The target is a MarR family transcriptional regulator from Nocardioides sp.

Target sequence: MVNASGSVTEVTEVDEVTELASDLVTRAARLVRELRRRLDLPAGIRVLSVLDEFGPSTVTQLATAYSCSQPTMTGLVNQLLEQDWATKEPHPTDTRASLVVATSAGAAALARARRLNGEAIRARLEQHPSLTTEELRTTVTVLRELLAVPVPEDYE

Starting nanobody, numbered sequentially along the chain: QVQLVETGGGLVQTGGSLRLSCKASGRTSELRAMGWFRQAPGKERDFVAKIWPRSGYTTYADSVKGRFTISRDNASNMVYLLMNNLKPEDTAVYYCAAQSRIATPDWTPEDVDYWGQGTQVTVSS

Predicted starting complex, target first:
């Protein structure tokens, strides 16, 4: 099935690594979506995750990191403020801006949400006929290491 | 599995300056914040300064504001503490600290996941 140009072979010959990587993303996305639906976690939890990654942030910075509009993020931040999961602090160099800062209660809420996710996965493992803790450990290691690789700045 | 290594401690006269360095190695992508604590003889470890490397946001203990500056170099996983106008009460072992969990701006030793071995800073009168 090899053509003179090799085009058919190249089109149909997606290497195994690329197929596995694509499948990883597809299945991970499905898993996360199913967990969100099952656990019905507050929308503010995802904003707390952004604050966890970046620390104190403006609403504009949060909107960019979360990939939503600024009015949408303002609404989410207001929910965090109402629950005392975040506060606003003065921006150190821009007096017209405020920083959204997670509170101890917000940190606890994020930790609880992450624990609930873990418990749901643990329950699935206990019901599965053959999956092992070692296989879970390998999966977590792979994800952690992939996320540690910087995106190449020179890639065009 | 993060290792922190401090350098830059030493003896300095009152009013002098030192720069401490901390290199993080290992699984550093999980770190949320890095910073410094210090421990004077017979005292508890006290917060000094904190930085979130992703955003560059910093916080300081009141006793060091205006004199100390924390900064980072993300390419090298380095965090620095520039200490100016040093006073005898700044004498302590300085520890690099890192946290992989979400943290409020207020840091206590219980919030820290990784510690360096410490470097002595002595400020003589």

All structures here are computed rather than measured, so every effect on binding is a prediction.

## Variant 1

The binder's Glu30, in CDR1, forms a salt bridge with target Arg144, and its Pro105, in CDR3, rests against target Val101. What do E30D and P105R do to target engagement?

Result: Probably stronger engagement, and this becomes the running best. Asp30 keeps the salt bridge, while Arg105 forms a new one with Glu89 on a target strand. That added charge pair may explain the gain, though neither substitution is tested alone.

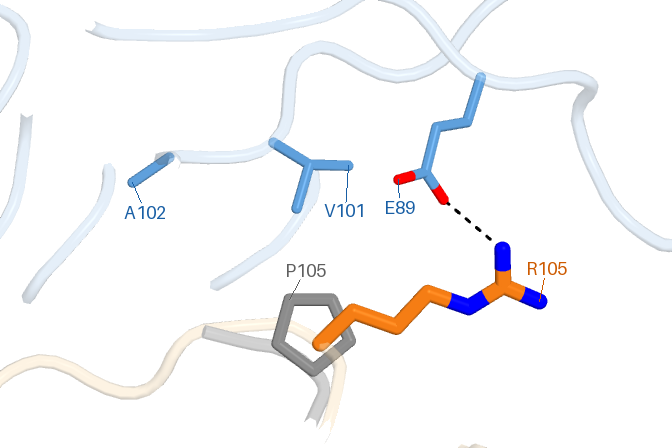
P105R near target Glu89, Val101 and Ala102, with the old side chain gray, the new one orange and target residues blue. In every panel, a dashed line is a polar contact in that particular model; the discussion ignores those that don't recur across predictions.

## Variant 2

The binder's Arg32, in CDR1, forms a salt bridge with Asp52 on a target helix but also lies near the like-charged target Arg114. Does R32Y weaken the interaction?

Result: Yes, the predicted interaction weakens sharply, and the running best stands. No reliable binding arrangement emerges. Tyrosine cannot balance the aspartate's charge, which suggests that the salt bridge outweighs any nearby repulsion.

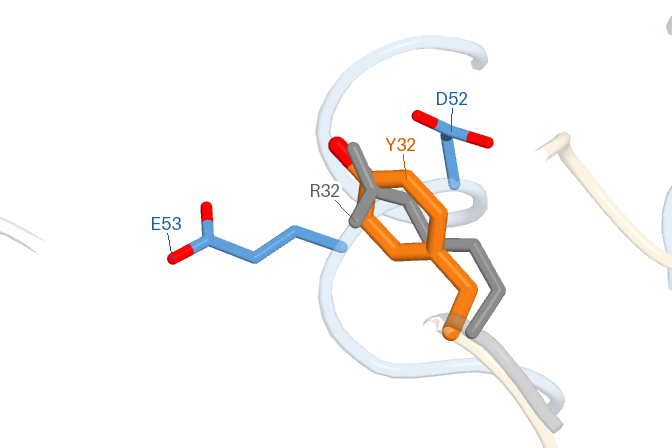
R32Y beside target Asp52 and Glu53.

## Variant 3

The binder's Arg27, in CDR1, sits near target Arg144. In CDR2, Trp52 covers target Phe54, Gly55 and Pro56, and Tyr57 meets target Pro56, Pro92 and Leu99. Are R27D, W52L and Y57W a good idea for binding?

Result: A bad idea; predicted binding drops steeply, and all three are discarded. The complex is too uncertain to interpret. Reshaping two aromatic side chains may spoil the fit around target Pro56.

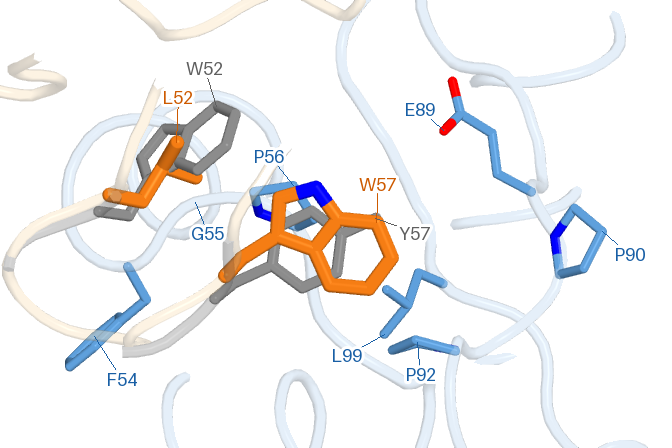
Y57W and W52L around target Phe54, Pro56, Pro92 and Leu99.

## Variant 4

The binder's Ser55, in CDR2, touches target Phe54 and hydrogen-bonds to its backbone. How does S55N affect engagement?

Result: Probably no change, so the running best keeps serine. Asn55 bonds to the backbones of both target Phe54 and Pro56 but loses the snug contact with Phe54. The changes may cancel.

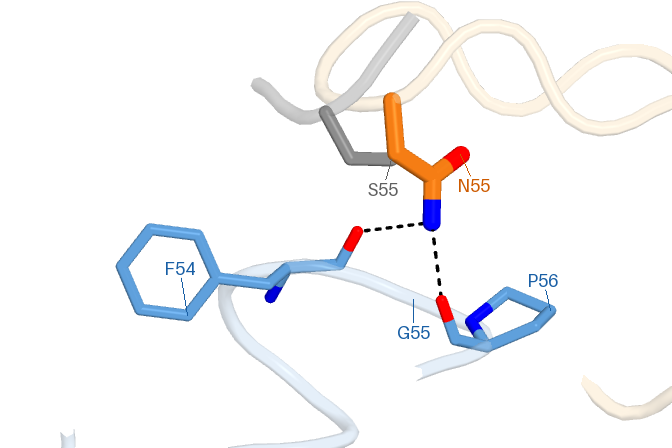
S55N alongside target Phe54, Gly55 and Pro56.

## Variant 5

The binder's Ile102, in CDR3, lies against target Asp52, Ala107 and Leu110, and its backbone hydrogen-bonds to that aspartate. Does I102F weaken the interaction?

Result: No, the modeled interaction tightens, giving a new running best. Phe102 loses the hydrogen bond but additionally reaches target Leu48, Leu51 and Ala102, while the binder's Arg32 gains a bond to the backbone of target Asp52. The larger ring probably fills this hydrophobic patch between helices more completely.

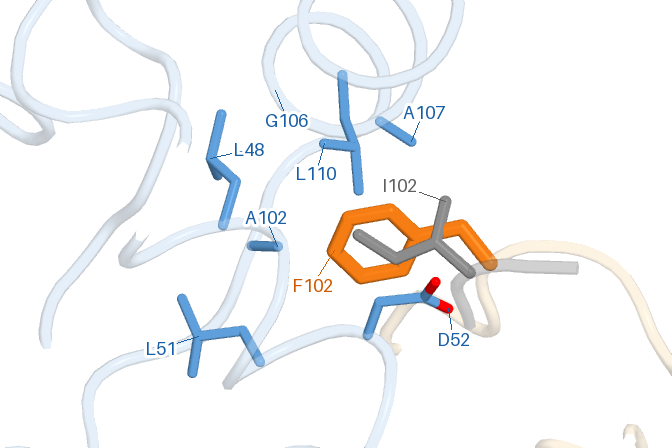
I102F among target Leu48, Leu51, Asp52, Ala102, Ala107 and Leu110.

## Variant 6

The binder's Arg32 holds target Asp52, Ser55 bonds to the backbone of target Phe54, and Arg101, in CDR3, only grazes that same aspartate. Would R32K, S55D and R101S help binding?

Result: No, predicted binding drops, and the running best stays. Lys32 retains the salt bridge but not arginine's hydrogen bond or close fit. Asp55 merely brushes target Gln61, and Ser101 has no lasting contact. The lost hydrogen bonds at 32 and 55 are plausible causes.

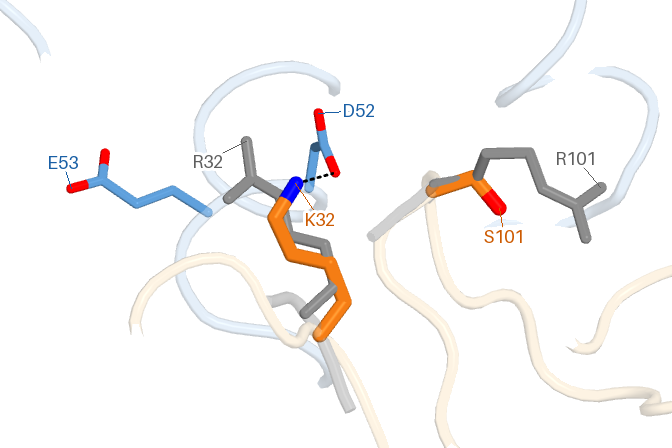
R32K and R101S near target Asp52 and Glu53.

## Variant 7

The binder's Arg27 lies against target Arg144, Arg54 in CDR2 forms a salt bridge with target Glu53, and Thr104 in CDR3 skims target Ala102, Thr103, Ser104 and Ala107. What follows from R27Y, R54Y and T104I?

Result: Probably no change in engagement, and none is kept. Tyr27 hydrogen-bonds to target Glu145, Tyr54 retains contact with target Phe54, and Ile104 settles against target Thr103 and Ser104. The new contacts may offset the lost salt bridge.

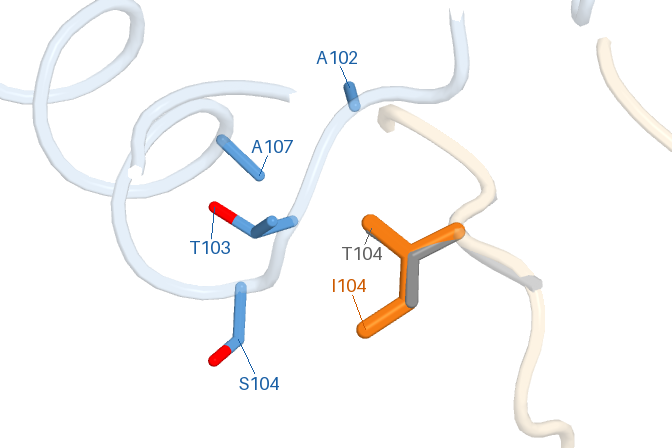
T104I beside target Ala102, Thr103, Ser104 and Ala107.

## Variant 8

The binder's Ser29, in CDR1, touches target Ala148, Ser55 bonds to the backbone of target Phe54, and Thr104 makes only glancing contacts. Do S29M, S55N and T104V weaken the interaction?

Result: No, it is predicted to tighten, and all three join the running best. Met29 stays against target Ala148, Asn55 adds a bond to the backbone of target Pro56, and Val104 nestles against target Ala102 and Thr103. The binder's Tyr57 also gains a hydrogen bond to target Glu89. Since S55N alone was neutral earlier, the two nonpolar substitutions may matter more.

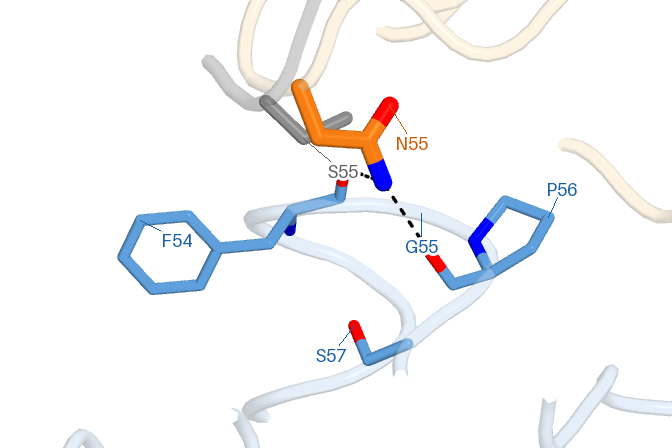
S55N next to target Phe54, Gly55, Pro56 and Ser57.

## Variant 9

The binder's Arg27 still adjoins target Arg144, and Val104 fits against target Ala102 and Thr103. Are R27D and V104R good or bad for binding?

Result: Bad; predicted affinity falls sharply, and neither is kept. Asp27 lies near target Glu145, trading one like-charge pairing for another. Arg104 hydrogen-bonds to target Ser104 but gives up valine's contacts. Either change could be responsible.

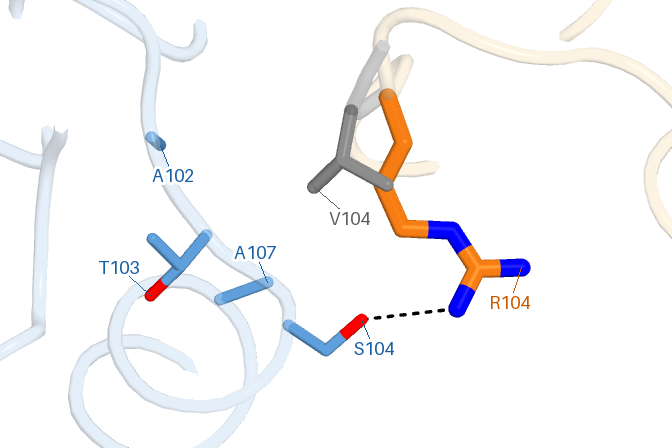
V104R near target Ala102, Thr103, Ser104 and Ala107.

## Variant 10

The binder's Phe102 fills the target's hydrophobic patch, and Arg105 pairs with target Glu89. What do F102I and R105T mean for engagement?

Result: Probably much weaker engagement, so the running best stands. Ile102 falls short of target Leu48 and Leu51, and Thr105 cannot form the salt bridge. The binder's Tyr57 and Val104 lose contacts too. Giving up two features of earlier gains likely loosens CDR3.

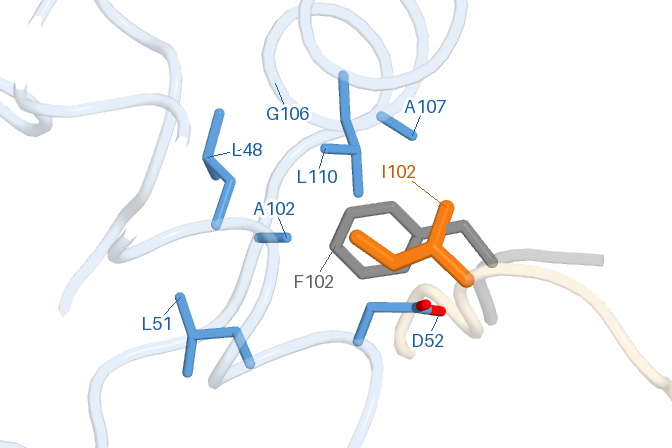
F102I amid target Leu48, Leu51, Asp52, Ala107 and Leu110.

## Variant 11

The binder's Arg54 pairs with target Glu53, while Tyr57 and Arg105 both engage target Glu89. Do R54S, Y57N and R105S weaken the interaction?

Result: Yes, greatly in the prediction, and they are discarded. The binder finds no dependable placement. Removing two salt bridges and an aromatic ring probably leaves too little to hold it.

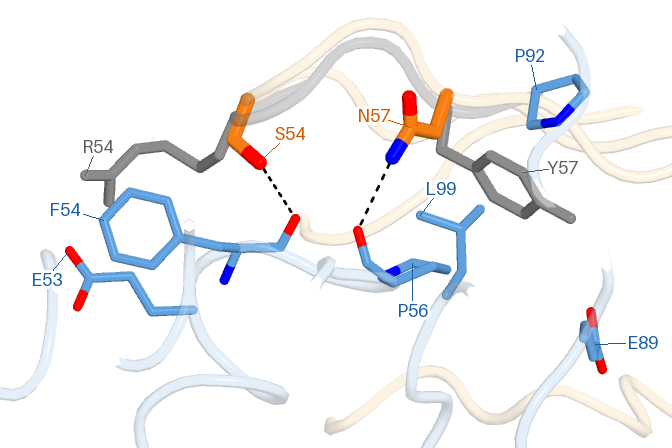
Y57N and R54S near target Glu53, Phe54, Pro56 and Glu89.

## Variant 12

The binder's Arg27 touches target Arg144, while Trp52 and Tyr57 both lean on the target loop at Pro56. Are R27Y, W52L and Y57S worth making?

Result: No, predicted binding drops steeply, leaving the running best in place. The modeled complex is unreliable. R27Y appeared in a neutral variant, so suspicion falls on the loss of the two CDR2 rings.

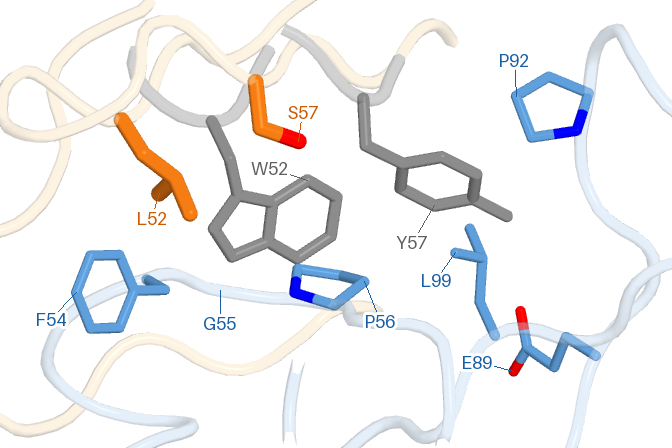
Y57S and W52L around target Gly55, Pro56, Pro92 and Leu99.

## Variant 13

The binder's Arg101 just brushes target Asp52, and Arg105 forms its salt bridge with target Glu89. How does engagement respond to R101A and R105N?

Result: It probably weakens, and neither is carried forward. Ala101 remains marginal, while Asn105 rests on target Val101. Target Glu89 loses both the salt bridge and its hydrogen bond from the binder's Tyr57, making position 105 the likelier cause.

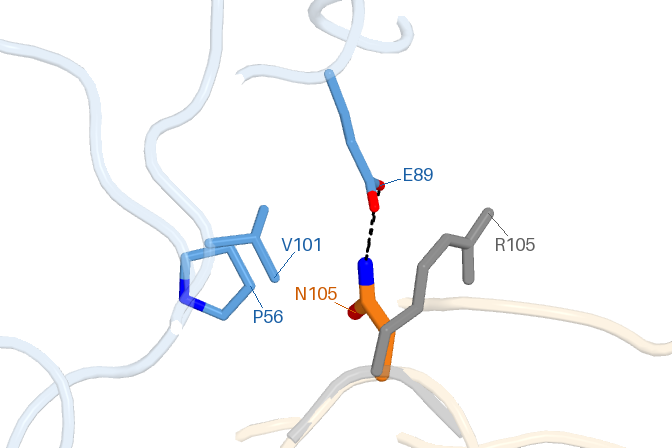
R105N with target Pro56, Glu89 and Val101.

## Variant 14

The binder's Arg32 grips target Asp52, and Tyr57 spans target Pro56, Glu89, Pro92 and Leu99. Do R32Q and Y57V weaken the interaction?

Result: Yes, the computed interaction is far weaker, and the running best holds. Gln32 hardly reaches target Asp52 and Glu53, while Val57 keeps only target Pro56 and Leu99. Lost charge and lost reach probably both contribute.

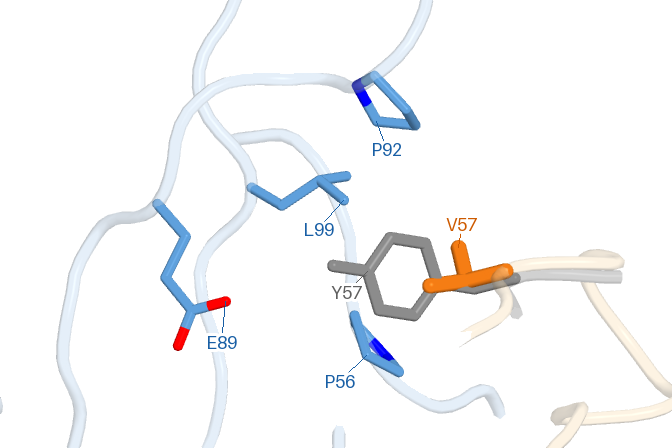
Y57V among target Pro56, Glu89, Pro92 and Leu99.

## Variant 15

The binder's Arg27 abuts target Arg144, and Asn55 bonds to the backbones of target Phe54 and Pro56. Are R27K and N55R a good idea or a bad one?

Result: Neither, really. Predicted binding holds steady, and the running best is unchanged. Lys27 preserves the like-charge pairing. Arg55 touches target Phe54, Ser57 and Gln61 and hydrogen-bonds to that serine, apparently compensating for asparagine's bonds.

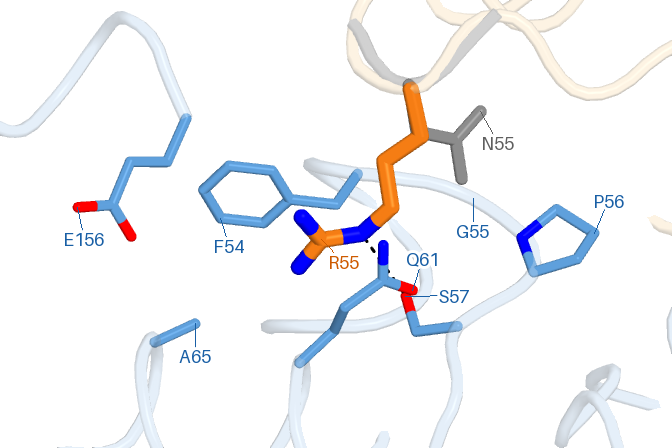
N55R near target Phe54, Pro56, Ser57 and Gln61.

## Variant 16

The binder's Arg32 pairs with target Asp52, Asn55 bonds to the target's backbone, and Tyr57 bonds to target Glu89. What is the consequence of R32I, N55Y and Y57F?

Result: Probably far weaker engagement, and all are dropped. No convincing complex forms. Isoleucine removes the charge at 32 and phenylalanine the hydroxyl at 57, though variant 2 suggests that losing Arg32 could suffice.

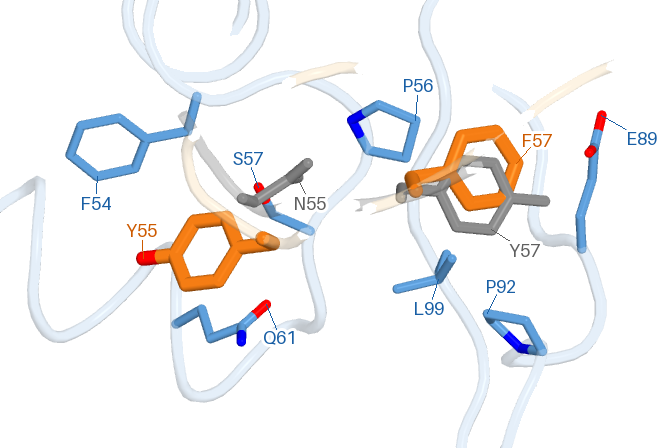
Y57F and N55Y near target Phe54, Pro56, Glu89 and Leu99.

## Variant 17

The binder's Arg27 meets target Arg144, Arg54 contacts target Glu53 and Phe54, and Tyr57 lies over target Pro56, Pro92 and Leu99. Do R27K, R54G and Y57S weaken the interaction?

Result: Yes, the predicted loss is large, so the running best remains. The binder's position becomes uncertain. R27K was tolerated in variant 15, which points toward the two shortened CDR2 residues.

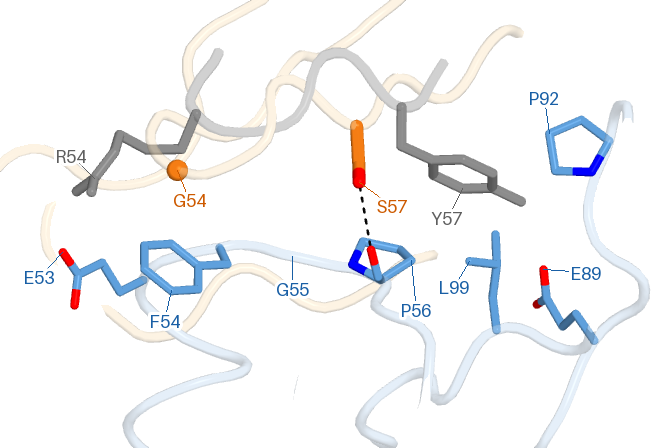
Y57S and R54G around target Glu53, Phe54, Pro56 and Pro92.

## Variant 18

The binder's Trp52 covers target Gly55 and Pro56, and Val104 touches target Ala102 and Thr103. Would W52M and V104N benefit binding?

Result: No, predicted binding falls sharply, and neither is kept. There is no trustworthy arrangement to inspect. Flexible methionine may be a poor replacement for a broad, flat ring, but the polar Asn104 could also contribute.

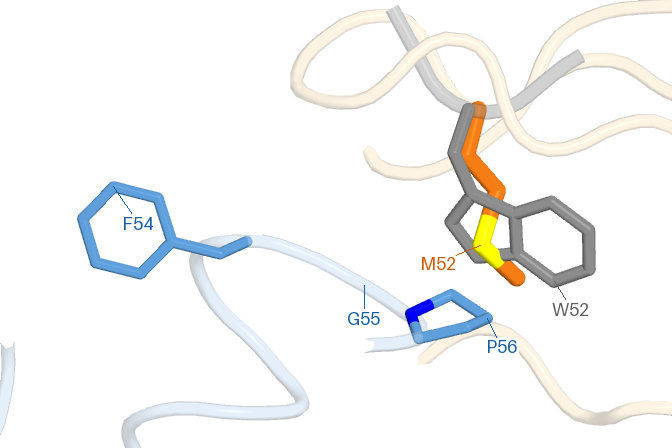
W52M beside target Phe54, Gly55 and Pro56.

## The final design

The overall best is variant 8, carrying S29M, E30D, S55N, I102F, T104V and P105R. It is predicted to bind far better than the start, with moderate confidence in the modeled interface.

Final sequence: QVQLVETGGGLVQTGGSLRLSCKASGRTMDLRAMGWFRQAPGKERDFVAKIWPRNGYTTYADSVKGRFTISRDNASNMVYLLMNNLKPEDTAVYYCAAQSRFAVRDWTPEDVDYWGQGTQVTVSS

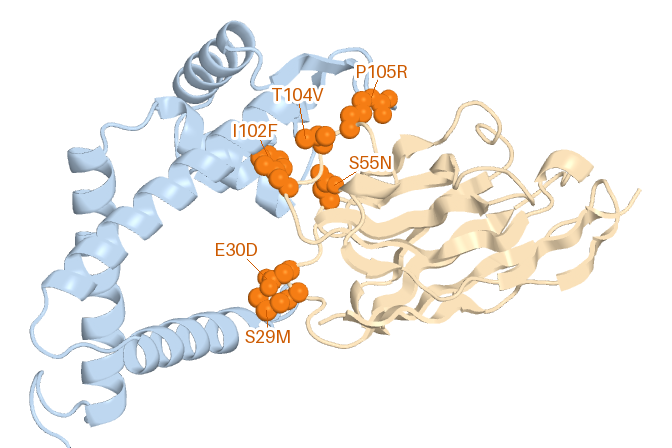
The whole final complex, with the target pale blue, the binder pale orange and side chains that differ from the start as orange spheres.

## What this target wants

The predictions favor arginine at binder position 32, facing target Asp52, and phenylalanine at 102, filling the patch around target Leu48, Leu51 and Leu110. Single substitutions support both choices. They also favor Arg105 opposite target Glu89, and Trp52 and Tyr57 against the target's Pro56 loop, although this evidence comes from combined changes.

Other binder positions appear more forgiving. Position 55 accepts serine, asparagine or arginine, each hydrogen-bonding to the target. Position 104 seems suited to a compact, branched side chain such as valine. Arg54 pairs with target Glu53, yet tyrosine is tolerated there in one combination.

The predictions argue against removing the charges at binder positions 32 and 105, replacing the rings at 52 and 57, or shrinking 102. Aspartate at 27 or 55, very small residues at 54, and arginine or asparagine at 104 also warrant caution, since they appear only in variants predicted to bind less well.